Side-chain requirements of a minibinder against formylmethanofuran dehydrogenase

The site on formylmethanofuran dehydrogenase from Methanomicrobia posed a problem of mixed chemistry. Aromatic and aliphatic side chains lay among charged ones, so a binder had to cover nonpolar surface without depriving nearby polar groups of partners.

Target sequence, possibly a single domain of the enzyme: MAGDEMRIVTFRDIFQSEAQEMGRYSQEYQDLSAVVRLDQLDMKRLGLKDGQRVAVEGDSGTVVVTARTSDESPHPGVALMPNSPWSNRLVPEETDESRIPEFKNLKGRIVATEEKVKPISELLEELKG

Starting sequence of the 78-residue binder: SNSAEDQKIMGQMEPLLALVPKAIAAMDDKKQDAYLAQLKDLVGMLRNPKYKDEYRYRYGKAANSVSQSRAIRVARGQ

Predicted complex (target, then binder):
Amino acid sequence: MAGDEMRIVTFRDIFQSEAQEMGRYSQEYQDLSAVVRLDQLDMKRLGLKDGQRVAVEGDSGTVVVTARTSDESPHPGVALMPNSPWSNRLVPEETDESRIPEFKNLKGRIVATEEKVKPISELLEELKG
Amino acid sequence: SNSAEDQKIMGQMEPLLALVPKAIAAMDDKKQDAYLAQLKDLVGMLRNPKYKDEYRYRYGKAANSVSQSRAIRVARGQ
């Protein structure tokens, strides 16, 4: 069953940025990047456990990531994702470069999945089109 | 000595680390940026690798909390 629509907002993660500098093909970079952080109430409402694989289904695409319980102040209805090749699968393709928001604000649904998180090499192969 | 200098740096970092969550709660972005910039500079000056690893982690957590709190405000139109 699809859950309620959620707001998905990207942000810049310091640890993820450091891992990218050391190697963007590393498992460490993937573990820090391919995540969605959910408010505790949303995890409960969606029947999700910390560390569970989920599909984030947006208007522009779908990506499989790991759901993690957020340790921030309560933010029900808002999901947090690091800016990364995984979260970019949710971003509409843009042809106008005049202004790009610092924090991308997207809509989507989050559902449990048995699919695997795609490694960055597979994501980059898709872009070679 | 390296030990005495590290103690001085850590003593400067502790009040700043305590102020970051207060600046987040107050939505004071200018103070958030100022505290993080000072923390970044101070952690870079630490010489003992154990102290540096500890305070780099604490700095990173503070920086992520700032970034995430601003993202939440964007999602809510604030």

All structures and binding effects described here were computed, and none was measured. The binder met the target through its third helix. Each step mutated the incumbent, the best design up to that point, and was judged against it.

The first step, Q68L, replaced a glutamine that lay against the target's Phe11, Glu72 and Leu80. With this mutation, predicted association deteriorated sharply, and the starting design was kept. The complex could not be modelled reliably, so no contacts explained the loss, although a nonpolar branch beside the glutamate may have been unfavorable.

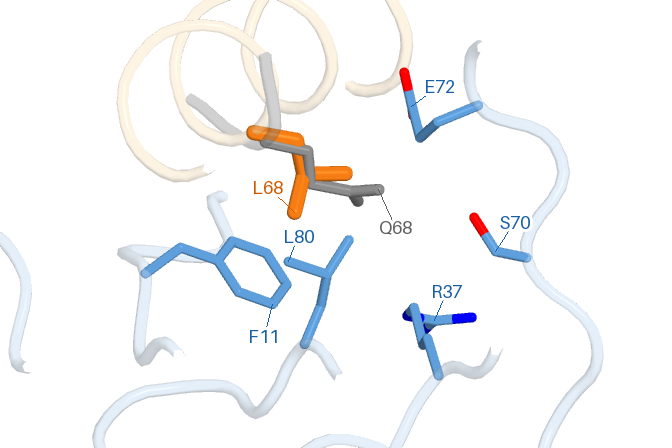
Q68L near target Phe11, Glu72 and Leu80, with the old side chain in gray, the new in orange and target residues in blue. These views use one predicted model apiece and draw its polar contacts as dashes; a bond that most other predictions lack is treated as absent in the text.

Y57F removed the hydroxyl from a tyrosine resting on the target's Phe15. The computed verdict was neutral, and the mutation was not retained. Phenylalanine made the same contact, suggesting that the hydroxyl contributed little.

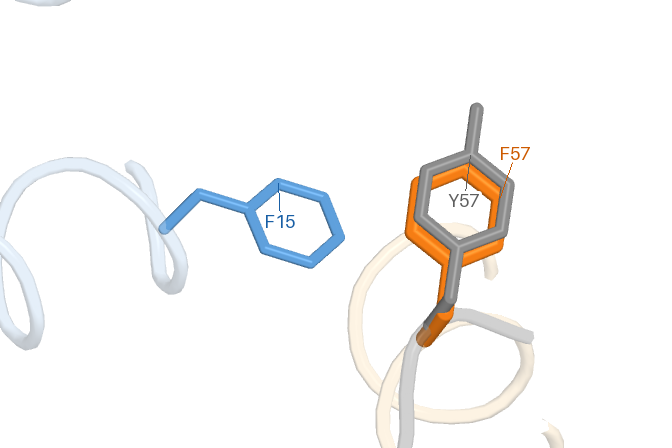
Y57F beside target Phe15.

Y57W+A75V enlarged both that ring and an alanine seated on the target's Val9 and Val78. Compared with the incumbent, the pair produced looser predicted binding and was discarded. Tryptophan still met Phe15, while valine lay against target Arg7 and Val9 and formed a backbone hydrogen bond to Arg7. Binder Pro21 reached target Glu72, but the salt bridge from binder Lys61 to target Asp71 disappeared. Added bulk at either position could have shifted the helix.

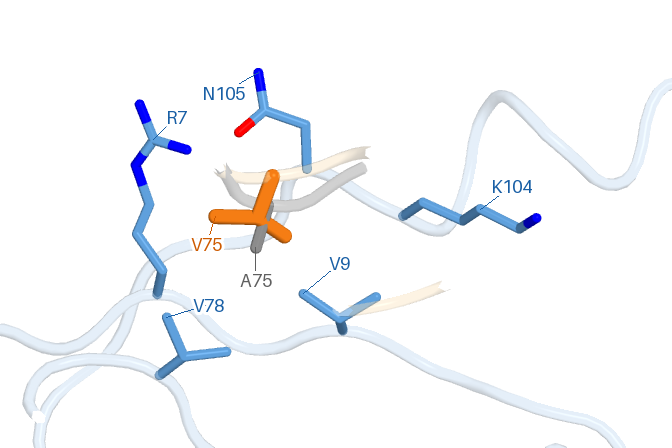
A75V near target Arg7, Val9 and Val78.

Q68G+R76L removed the glutamine side chain from the target's Phe11, Glu72 and Leu80 and replaced an arginine lying on its His75. The pair left predicted binding essentially unchanged and was not adopted. Glycine only grazed Phe11 and Leu80, leucine settled on target Val78, and the backbone of binder Ala75 hydrogen-bonded to target Arg7. Either the glutamine was dispensable or these gains offset its loss.

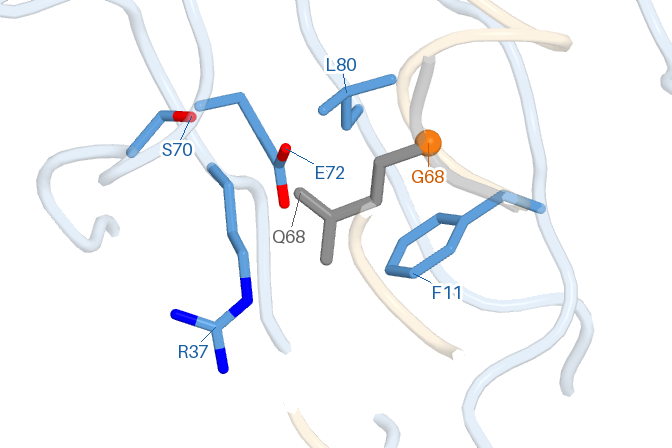
Q68G near target Phe11, Glu72 and Leu80.

Q68R put a positive charge in place of the same glutamine. It was a setback for modelled binding and was rejected. Arginine kept the earlier packing and formed salt bridges with target Asp13, Asp71 and Glu72, but it also pressed against the like-charged Arg37. Binder Arg76 gained a hydrogen bond to the backbone of target Pro74, while binder Ser65 lost its bond to Glu72. Repulsion and the cost of burying charge may have outweighed the new ion pairs.

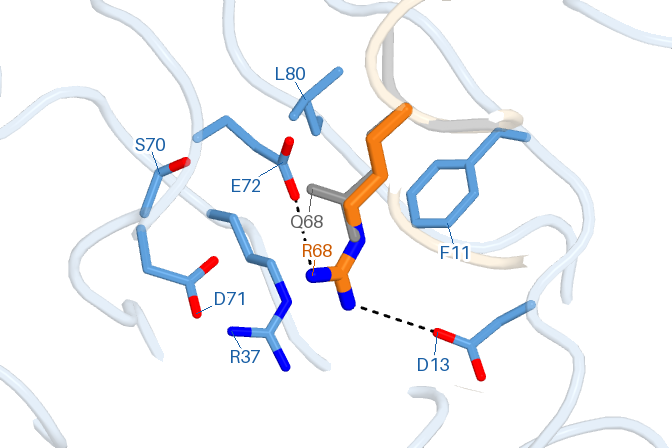
Q68R among target Asp13, Arg37, Asp71 and Glu72.

V74A shortened a valine in contact with the target's Phe103. Predicted association seemed to hold, and the incumbent stayed. Alanine still reached the ring, so a small nonpolar group apparently sufficed.

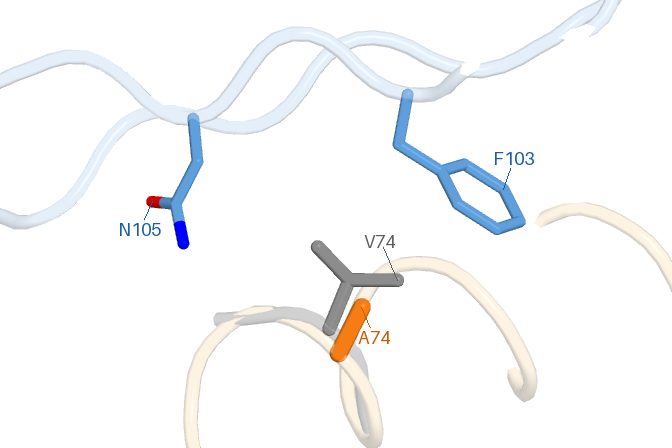
V74A near target Phe103 and Asn105.

A63V+S67A changed an alanine that scarcely reached the target's Ile14 and a serine hydrogen-bonded to the backbone of its Arg12. The pair was computed to stabilize binding and became the incumbent. Valine packed against Ile14, whereas alanine gave up the hydrogen bond and merely brushed target Phe11, Arg12 and Phe103. Better nonpolar cover of Ile14 was a plausible cause, but neither mutation was tested alone.

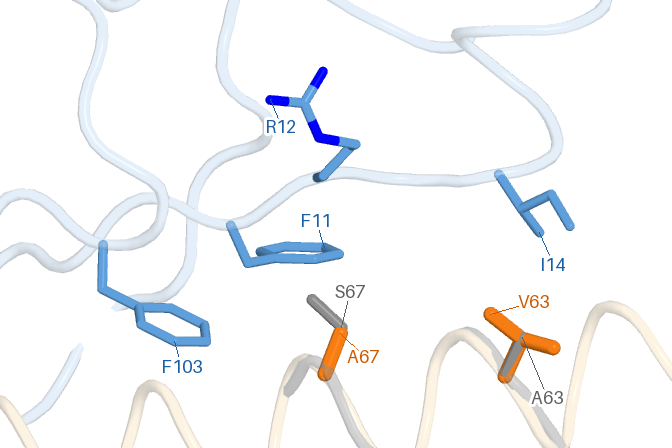
A63V+S67A near target Phe11, Arg12, Ile14 and Phe103.

Y57F+N64D combined the earlier ring substitution on target Phe15 with a change to an asparagine that hydrogen-bonded to the target's Asp13 and Ile14 backbone. The variant gave looser predicted binding than the incumbent and was dropped. Aspartate kept the backbone bond and touched Phe15, but set a negative charge against Asp13. Binder Arg76 also lost a hydrogen bond to the backbone of target Pro76. Since Y57F alone had been neutral in the starting design, the meeting of carboxylates was the likelier cause.

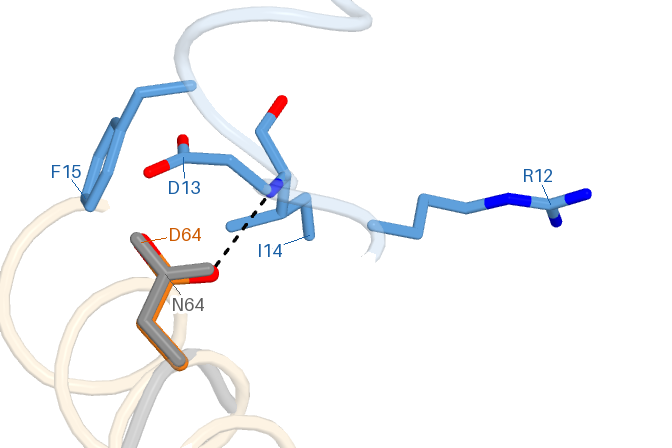
N64D near target Asp13, Ile14 and Phe15.

N64S shortened the same asparagine, the partner of target Asp13 and Ile14. It weakened modelled binding and was set aside. Serine touched target Phe15 but made neither hydrogen bond, probably because its hydroxyl could not span the distance covered by the amide.

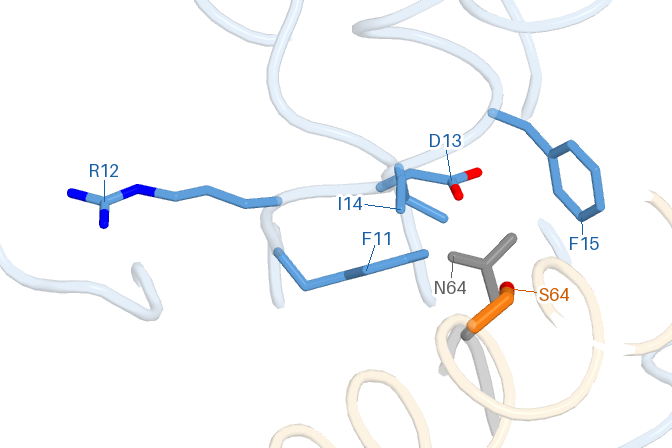
N64S near target Asp13, Ile14 and Phe15.

A75G deleted the methyl group resting on the target's Val9 and Val78. It was an improvement for predicted binding and was carried forward. Glycine itself made only glancing contact, but binder Val74 now reached target Val9 and Asn105. Binder Arg76 left target His75 and Pro76 and hydrogen-bonded to the backbone of Pro74. Although glycine usually destabilizes helices, here it may have let the helix end settle more favorably, consistent with the poorer showing of the variant containing A75V.

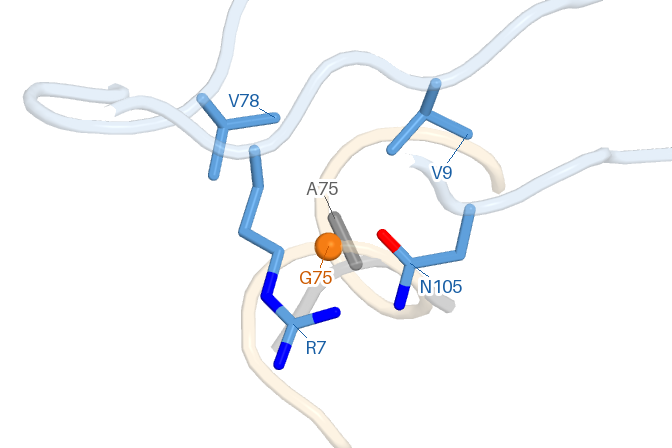
A75G near target Arg7, Val9, Val78 and Asn105.

Y59F altered a tyrosine at the fringe of the target's Ile14. Association seemed to hold in the prediction, and tyrosine was retained. Phenylalanine made equally faint contact, so the hydroxyl appeared unimportant.

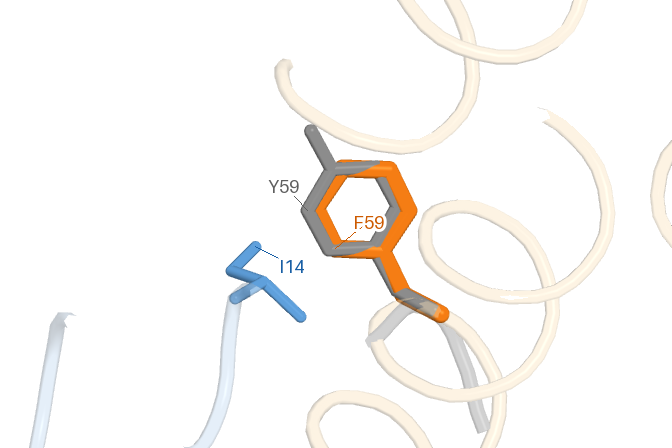
Y59F beside target Ile14.

R56H replaced an arginine that formed a salt bridge with the target's Glu18. The computed effect was stabilizing for binding, and this variant became the incumbent. Histidine both hydrogen-bonded to the glutamate and lay against it. A compact ring may have held this contact at less cost in flexibility than a long charged chain.

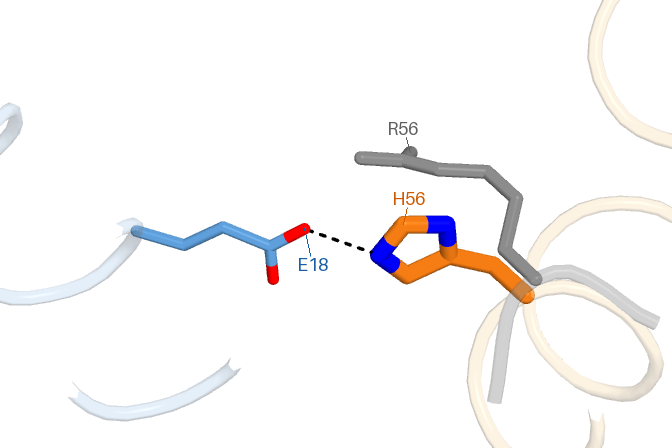
R56H beside target Glu18.

R70W exchanged an arginine lying on the target's Phe103 for a large aromatic residue. It produced looser modelled binding than the incumbent and was not kept. Tryptophan also rested on Phe103, so the contacts did not explain the difference.

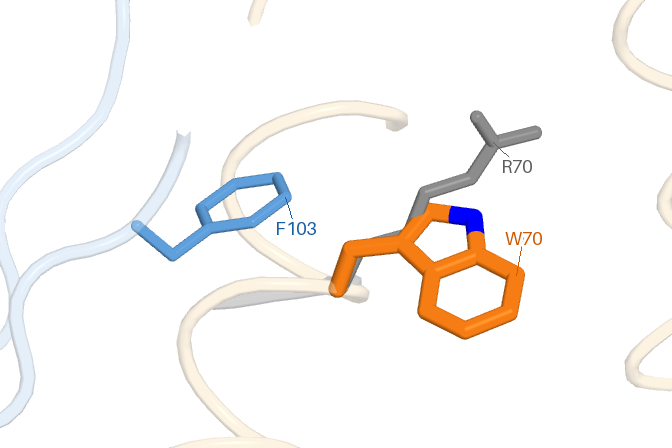
R70W beside target Phe103.

Q78E added a negative charge at the binder's C-terminus, where glutamine had no persistent contact with the target. It left predicted binding about the same and was not adopted. Glutamate likewise found no lasting partner, which probably accounted for the indifference.

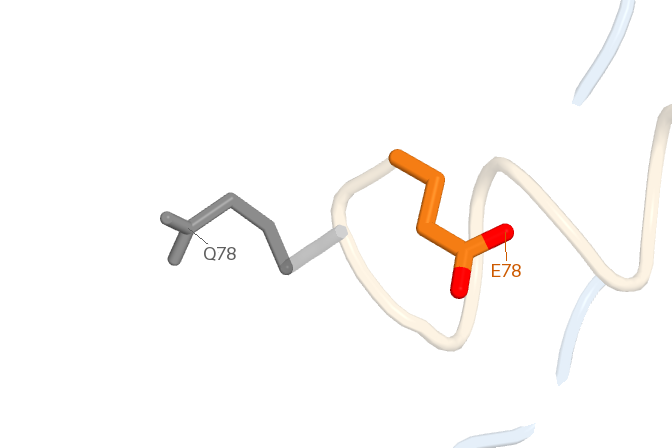
Q78E, with the old binder superposed on the new pose and no target residue near enough to draw.

H56K restored a positive charge in place of the histidine bonded to target Glu18. It proved a setback for predicted binding, and histidine remained. Lysine hardly engaged the glutamate. Together with the arginine result, this suggested that a well-placed hydrogen bond and packing mattered more here than opposite charge.

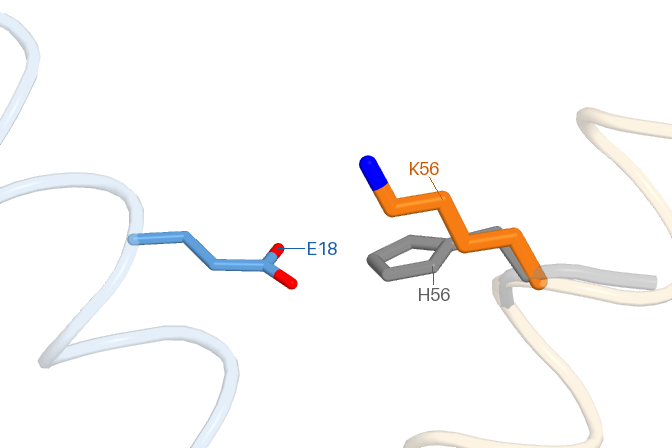
H56K beside target Glu18.

A71K lengthened an alanine lying against the target's Val9 and Phe103. Modelled association deteriorated, and the mutation was rejected. Lysine ran along target Val9, Thr10 and Phe11 and no longer met Phe103. Binder Arg70 and Val74 also lost Phe103, and Val74 lost Val9, as though the longer chain had pried this part of the helix away.

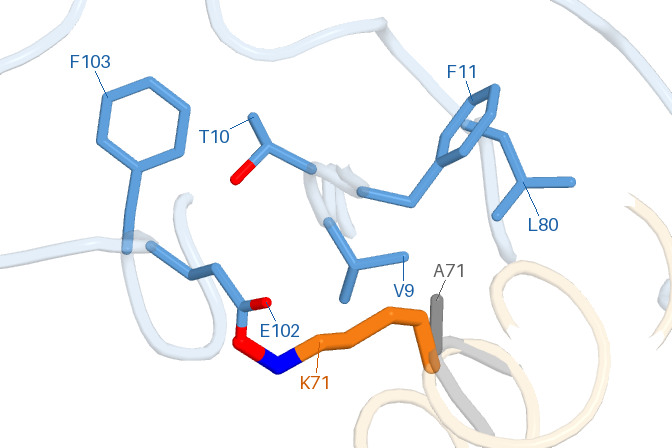
A71K near target Val9, Thr10, Phe11 and Phe103.

N64Y put an aromatic ring in place of the asparagine bonded to target Asp13 and Ile14. The computed verdict was destabilizing for binding, and the incumbent stood. Tyrosine lay against target Phe11, Asp13 and Phe15 but formed neither hydrogen bond. Binder Ala67 and Ala71 took over contact with Phe11 from binder Gln68, and binder Lys61 switched from target Asp71 to Glu72. As with aspartate and serine, losing the hydrogen bond to Asp13 probably contributed.

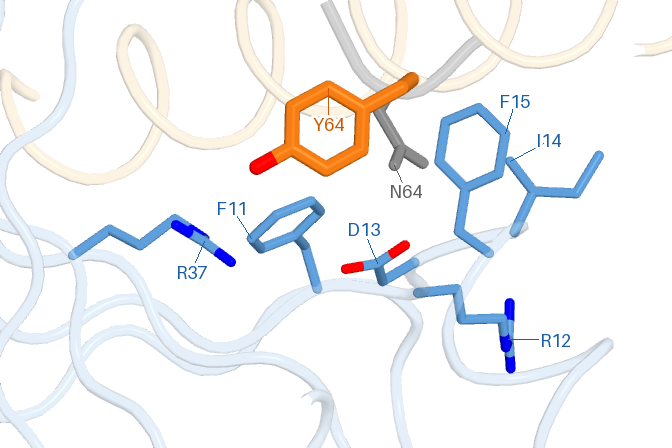
N64Y near target Phe11, Asp13, Ile14 and Phe15.

The best design overall carried R56H+A63V+S67A+A75G. It had a confidently modelled interface and was predicted to bind far better than the starting design.

Its sequence was: SNSAEDQKIMGQMEPLLALVPKAIAAMDDKKQDAYLAQLKDLVGMLRNPKYKDEYHYRYGKAVNSVAQSRAIRVGRGQ

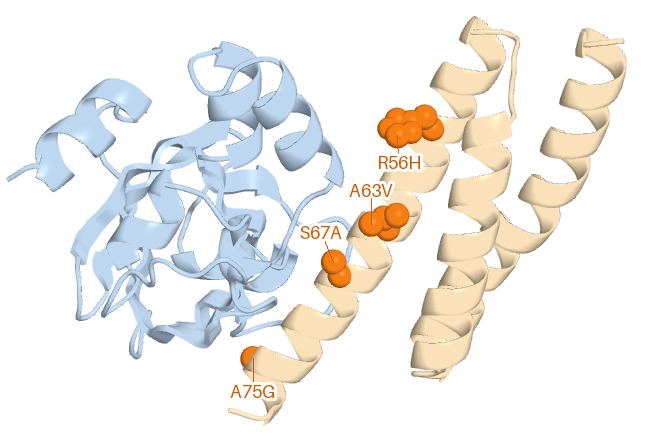
The final complex, with the target in pale blue, the binder in pale orange and side chains that differ from the start as orange spheres.

On the polar parts of this target, the predictions favored well-placed, largely neutral hydrogen-bonding groups. Binder Asn64 bridged the target's Asp13 and Ile14 backbone, and every variant that replaced it fared worse. Binder His56 suited target Glu18 better than arginine or lysine did. Binder Gln68 lay on target Phe11, Glu72 and Leu80, with binder Lys61 and Ser65 engaging target Asp71 and Glu72, respectively.

On the nonpolar parts, the predictions favored modest side chains. Tyrosine or phenylalanine at binder position 57 covered target Phe15, and binder Val63, adopted together with Ala67, covered target Ile14. Near the target's Val9 and Phe103, the preferred binder residues were Arg70, Ala71, Gly75 and a small aliphatic residue at position 74, while binder Ile72 rested on target His75 and Leu80. The choices to avoid, by these predictions, were leucine or arginine at binder position 68, an acid facing target Asp13, tryptophan at 70, lysine at 71 and, less certainly, added bulk at 75.